# Shaping a minibinder for a host attachment protein

The target is the host attachment protein from the Telluria group.

Target sequence: MEKTWIVVANNSRARIFQLGEPHAALLEIEDLANPLGRADNKQLASDGEGRFGGPAGQSHTAPGQEEPVAHEVRLFARSIGERLELARGANRYQHLCLIAAPKFLGLLRENIHGSTRKLVQAELARNIASFSLQDIEECVAALGLRRALA

Starting binder sequence: SDDDDMDFGLMVRPPEEGTEPEMTAEEFRETLENNLRRARRRARRDPELAREIFEDFRDQVEYVLGLFKDDYPEHADVLREMLAEIEEELQ

The predicted pose of the binder on its target:
Amino acid sequence: MEKTWIVVANNSRARIFQLGEPHAALLEIEDLANPLGRADNKQLASDGEGRFGGPAGQSHTAPGQEEPVAHEVRLFARSIGERLELARGANRYQHLCLIAAPKFLGLLRENIHGSTRKLVQAELARNIASFSLQDIEECVAALGLRRALA
Amino acid sequence: SDDDDMDFGLMVRPPEEGTEPEMTAEEFRETLENNLRRARRRARRDPELAREIFEDFRDQVEYVLGLFKDDYPEHADVLREMLAEIEEELQ
Repeated sequence: MEKTWIVVANNSRARIFQLGEPHAALLEIEDLANPLGRADNKQLASDGEGRFGGPAGQSHTAPGQEEPVAHEVRLFARSIGERLELARGANRYQHLCLIAAPKFLGLLRENIHGSTRKLVQAELARNIASFSLQDIEECVAALGLRRALA
Repeated sequence: SDDDDMDFGLMVRPPEEGTEPEMTAEEFRETLENNLRRARRRARRDPELAREIFEDFRDQVEYVLGLFKDDYPEHADVLREMLAEIEEELQ
């Protein structure tokens, strides 16, 4: 029986679900958090930008220099990709759906192994990782994902 | 009937390099136009959210354009045309 996994993620959280049988609810497989936890979620900290970026242009857009937030997001995407490849190698899924905000979805694609990427059946560029399980289930059902698998 | 439940969302199968996309560019255009009509209907139903609705749709189309732009020029052209229509809604 072929298994489908659905990754719903953003910069600080990745939730991995297995698609249940027809009409069944999503089964939560993993709920991964950024190692820095809530501190990263509060990083909308406009606090640092205005003040330390007084001549802020000098710390921004420097060629070849990665912003701290972008570095953490890239590392998180890499850790998700590693987990997906381990699970693929263990034959825990044969089909994959990725749901994430556009920028993070691009980072995920860059940070998943080629063999994992070949199993991606569908992508949705929306940030719904903070939604309740019921709301995520409704979104997945409305997208017709289960019908596309038949 | 089930398409109506997907009033807002571009579910897309990412193309692999060197393969034919599952949808032709014309089928892609039809799908995009259907989603634009759904976005417009939702914006009429809830005018206070109209800008947010079209910004979300634009972000989705921009993401999909990134998947097609280098290897699938006809699909990319259709996506760029849709972006122009969305930008008109945001003016």

However believable they look, the structures and binding outcomes described here are computed predictions, not measurements.

## 1. V12→I

Binder loop residue V12 makes a backbone-to-backbone hydrogen bond with target E123. How does V12→I compare with the starting design, the first template?

It ranks lower, and the template stays. The mutant cannot be placed reliably on the target. Isoleucine offers the same backbone groups, so the hydrogen bond alone does not explain the drop.

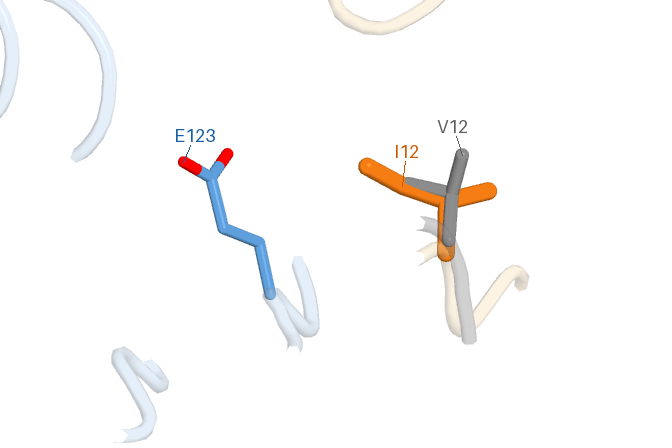
V12→I beside target E123, with the old side chain gray, the new one orange and the target blue. These views use one predicted model apiece and draw its polar contacts as dashes; the discussion ignores those that don't recur across predictions.

## 2. Q60→W

Q60, in binder helix 3, rests against target R126. What does Q60→W do?

This mutant is a poorer predicted binder and is set aside. Its position on the target is uncertain, but tryptophan's rigid double ring may be too bulky for the space glutamine occupies.

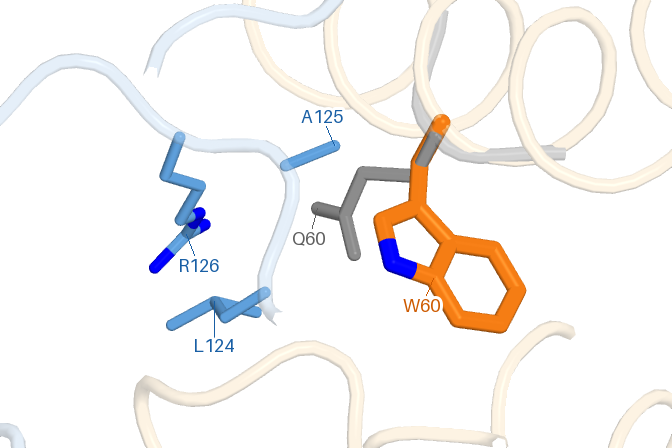
Q60→W overlaid on the template's pose, near target L124, A125 and R126.

## 3. Y63→D

In binder helix 3, Y63 touches target P102, L105 and A125, and both contacts and hydrogen-bonds to E123. How does Y63→D fare?

It scores below the template, so tyrosine stays. No dependable bound arrangement emerges. Aspartate is probably too short to cover the ring's surface, and would bring negative charge toward E123.

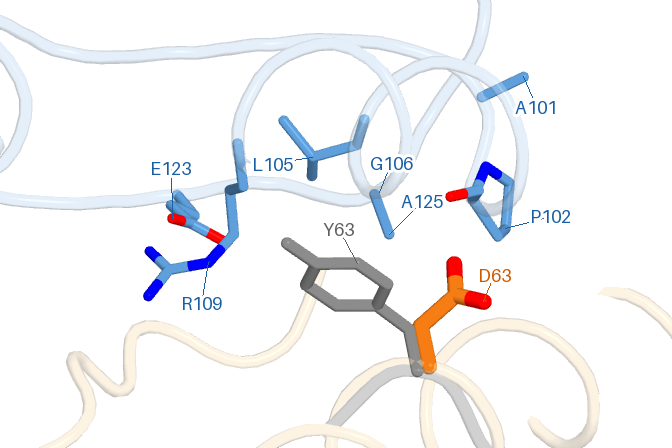
Y63→D overlaid on the template's pose, with target residues including P102, L105, E123 and A125.

## 4. L10→I

Binder loop residue L10 only grazes target E123 and L124. Where does L10→I rank?

It ranks higher and becomes the template. I10 grazes the same residues, but the binder shifts, and its M11 gains contact with target L145. Branching closer to the backbone may favor a loop shape that seats the neighboring residues better.

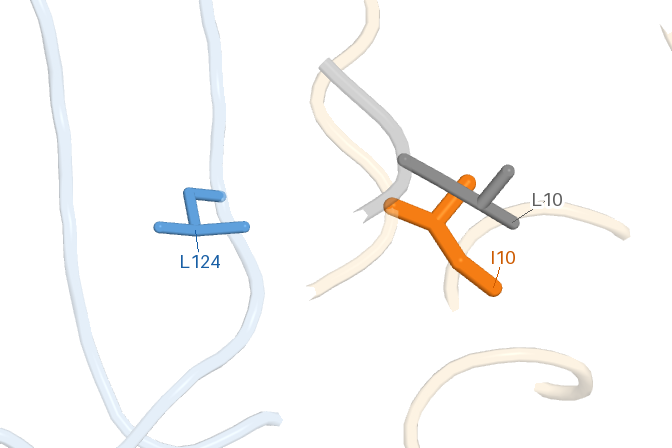
L10→I next to target L124.

## 5. E33→R

E33, in binder helix 2, has no lasting contact with the target. What follows from reversing its charge with E33→R?

The mutant scores about level with the template and is not kept. R33 also lacks a steady partner, which probably explains the indifference to charge. Elsewhere, binder F8 gains contact with target C139, without evident benefit.

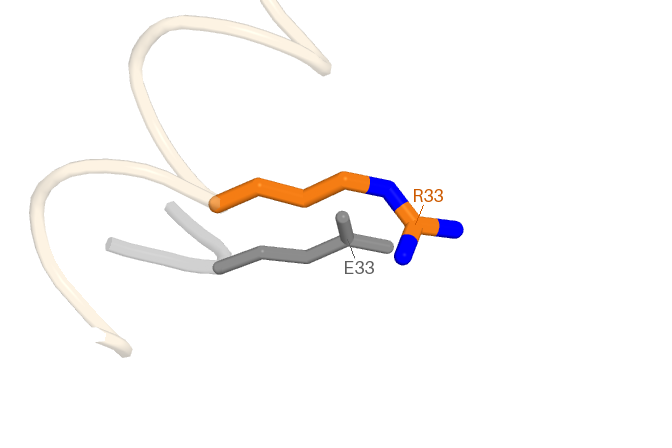
E33→R, with no target residue near enough to draw.

## 6. M11→E and Y63→K

Binder loop residue M11 lies against target A122, L124, L143 and L145. Binder Y63 touches target P102, L105 and A125 and hydrogen-bonds to E123. How do M11→E and Y63→K fare together?

The pair ranks far lower and is dropped. The complex is too uncertain to assign contacts. Both changes bring charge to largely nonpolar surfaces, which is probably costly, but their effects cannot be separated.

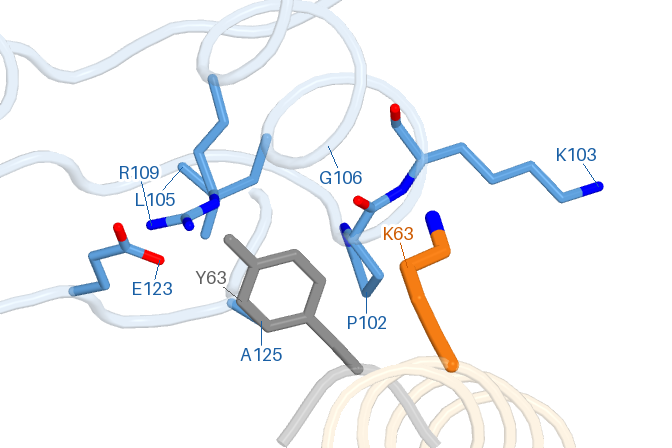
Y63→K overlaid on the template's pose, with target residues including P102, L105, E123 and A125.

## 7. L67→D

L67, in binder helix 3, leans on target R109. What happens when L67→D puts an acid opposite that arginine?

The result is a far poorer predicted binder, so leucine remains. No trustworthy placement is found. Leucine may suit the hydrocarbon stem of arginine, while short aspartate might lose that contact without reaching the charged tip.

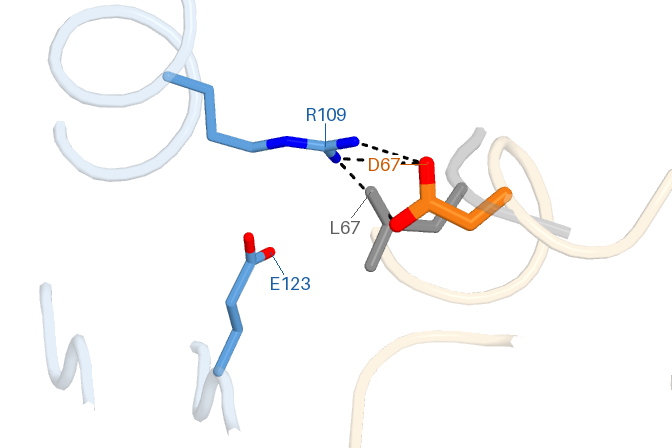
L67→D near target R109 and E123.

## 8. D7→N

D7, in binder helix 1, has no consistent partner on the target. How does D7→N, which keeps the size but removes the charge, compare?

It scores far above the template and replaces it. N7 brushes target A142 and L143. Binder D5 gains a salt bridge to target R126, and binder M6 settles against target D135 and E138, although binder L67 loses contact with R109. Removing a charge from this acidic stretch may let it approach the target's acidic helix.

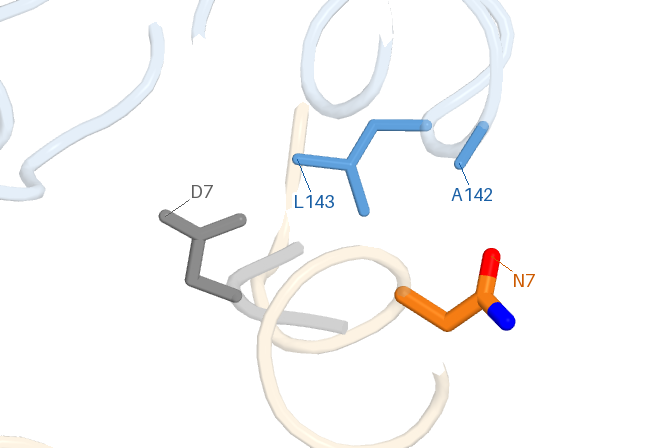
D7→N near target A142 and L143, with the earlier binder overlaid on the mutant's pose.

## 9. I10→R and D59→Y

Binder loop residue I10 lightly touches target E123 and L124, while D59 in binder helix 3 meets target P102. What comes of combining I10→R with D59→Y?

This mutant ranks far lower, and neither change is kept. Its binding geometry is unresolved. Arginine could disturb the loop, or tyrosine could crowd P102, but neither can be singled out.

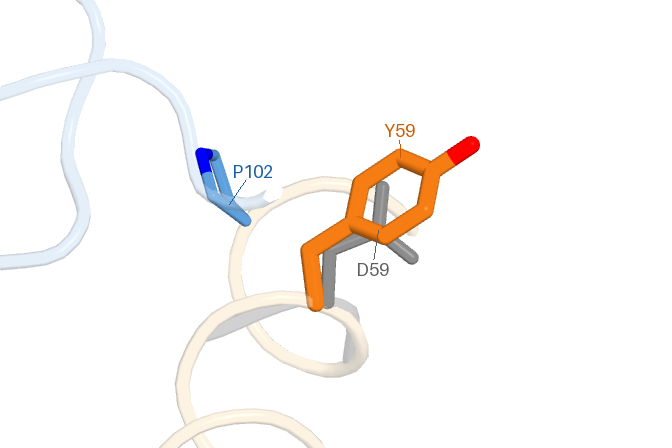
D59→Y overlaid on the template's pose, beside target P102.

## 10. M11→I

In the binder's loop, M11 nestles among target A122, L124, L143 and L145. How does M11→I, an exchange of one nonpolar side chain for another, score?

It scores far below the template, which keeps methionine. The binder has no reliable placement. Being nonpolar is apparently not enough: shorter, branched isoleucine may lack the reach and flexibility this patch needs.

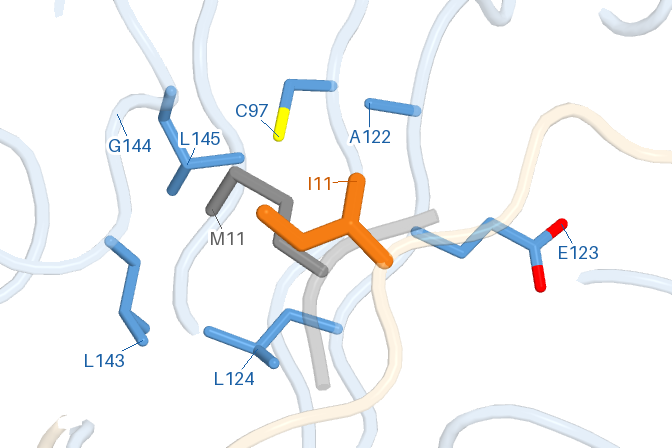
M11→I among target residues including A122, L124, L143 and L145.

## 11. D56→E

D56, in binder helix 3, forms a salt bridge with target R126 in the starting design but has no steady contact in the current template. What does lengthening it with D56→E do?

It makes a far poorer predicted binder, and the template stands. The bound arrangement is uncertain, and the contacts do not explain so large a drop.

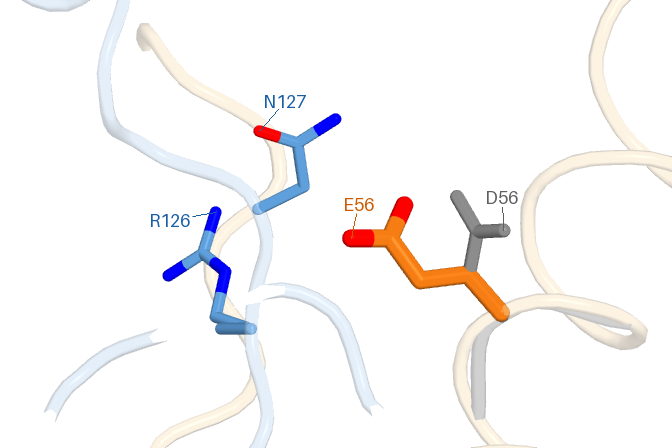
D56→E overlaid on the template's pose, near target R126 and N127.

## 12. N35→E and D56→E

Neither N35 in binder helix 2 nor D56 in helix 3 steadily touches the target. Where does a mutant with both N35→E and D56→E rank?

It ranks higher, and both changes enter the template. E35 forms a salt bridge with target R146, and E56 with target R126. Binder L67 regains R109, while binder R38 comes near the like-charged R146. The binder loses the D5 salt bridge to R126, the M11 contact with L145 and a hydrogen bond from R13 to the backbone of target A148.

Since D56→E alone scores far below the same template, adding N35→E makes the difference here, perhaps by holding the binder where E56 can reach R126. Whether N35→E would help alone is unknown.

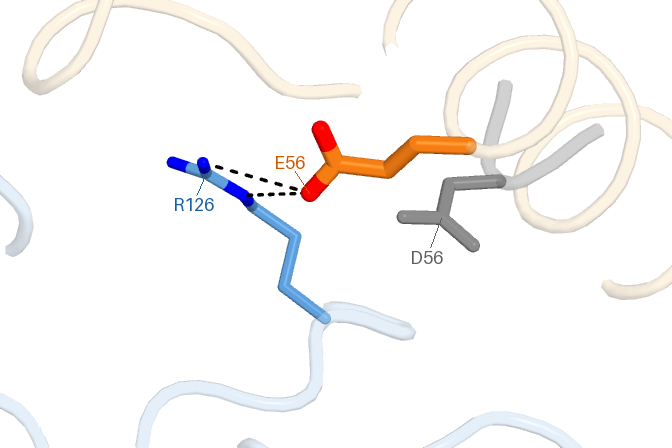
D56→E beside target R126.

## 13. L67→V

Binder L67 again rests on target R109 from helix 3. How does the smaller side chain of L67→V fare?

The mutant scores below the template and is discarded. V67 still touches R109, but binder M11 loses contact with target L124. Valine's shorter reach and weaker preference for helices may subtly alter how the binder sits.

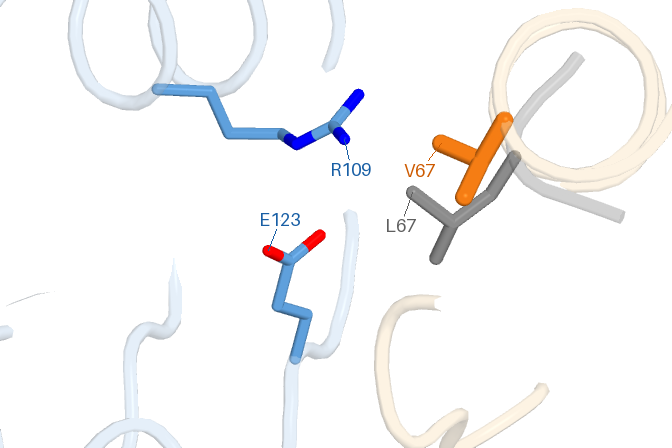
L67→V near target R109 and E123.

## 14. D59→K

D59, in binder helix 3, lies against target P102. What is the effect of the charge reversal D59→K?

It ranks lower, so aspartate stays. K59 only skims P102. Binder R38 gains contact with target R146, but binder D5 loses its backbone hydrogen bond to R126, and binder M6 parts from F131 and D135. The longer, positive side chain may shift the binder enough to loosen helix 1.

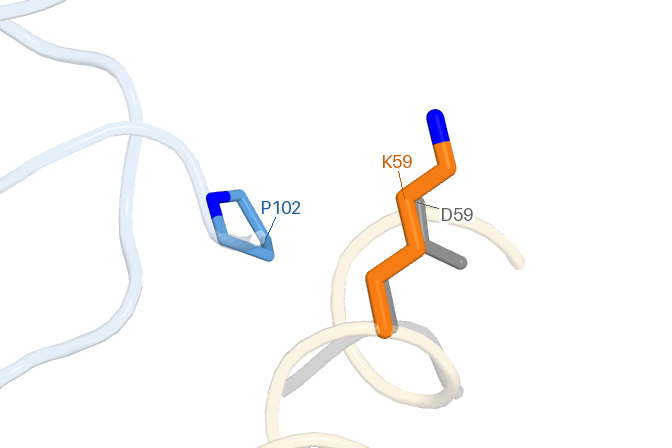
D59→K beside target P102.

## 15. M11→R

Binder loop residue M11 now contacts target A122, L124, L143 and R147. How does M11→R compare?

The two rank about equally, and the template is retained. R11 touches A122 and L143 and hydrogen-bonds to the L143 backbone. Binder M6 gains target C139, and binder R38 is no longer close to R146. Arginine's long, flexible stem probably stands in for methionine while its tip finds a polar partner.

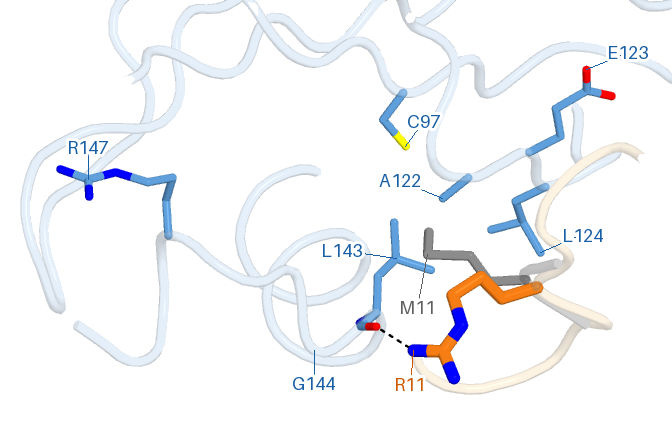
M11→R among target residues including A122, L124, L143 and R147.

## 16. M6→F

M6, in binder helix 1, sits against target F131, D135 and E138. What does the aromatic ring of M6→F bring?

Predicted binding is essentially unchanged, and methionine is kept. F6 makes only glancing contact with target R126, and binder D5 and F8 lose their backbone hydrogen bonds to that residue. New contacts may compensate: binder N7, R38 and E56 settle against target C139, R146 and R126, respectively.

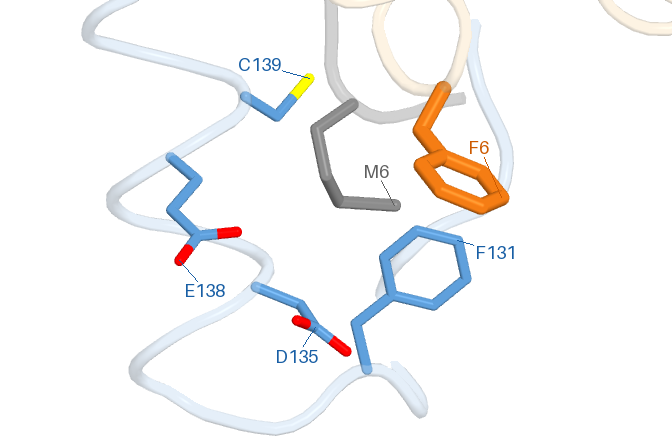
M6→F near target F131, D135, E138 and C139.

## What the target wants from a binder

The best design is mutant 12, which carries D7→N, L10→I, N35→E and D56→E. It ranks far higher than the start, and its interface is predicted with confidence.

Final binder sequence: SDDDDMNFGIMVRPPEEGTEPEMTAEEFRETLENELRRARRRARRDPELAREIFEEFRDQVEYVLGLFKDDYPEHADVLREMLAEIEEELQ

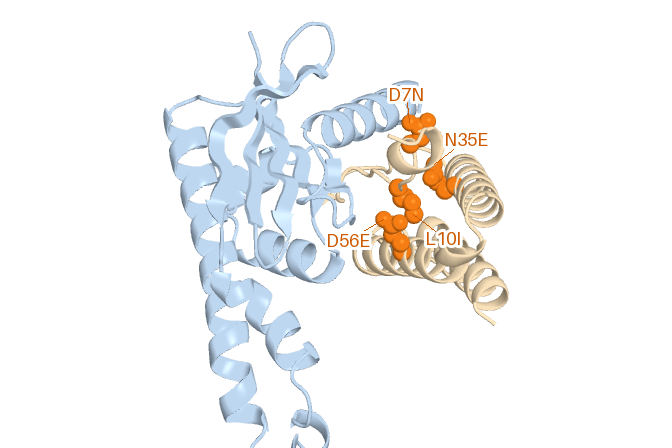
The final complex, with the target pale blue, the binder pale orange and side chains that differ from the start as orange spheres.

The predictions favor a binder loop lying along the target's A122–L124 strand, with the V12 backbone bonded to E123. Binder position 11 suits a long, flexible side chain, methionine or arginine, that reaches A122 and L143. Isoleucine is favored at position 10 but not at 11 or 12.

In binder helix 3, the predictions favor tyrosine at 63, covering target L105 and A125 and hydrogen-bonding to E123, and leucine at 67, beside target R109. They prefer neutral asparagine to aspartate at binder position 7, and glutamates together at 35 and 56, paired with target R146 and R126. Binder positions 6 and 33 tolerate the changes tried.

They disfavor tryptophan at binder position 60, lysine at 59, aspartate at 63 or 67, valine at 67, and glutamate at 56 without its companion at 35.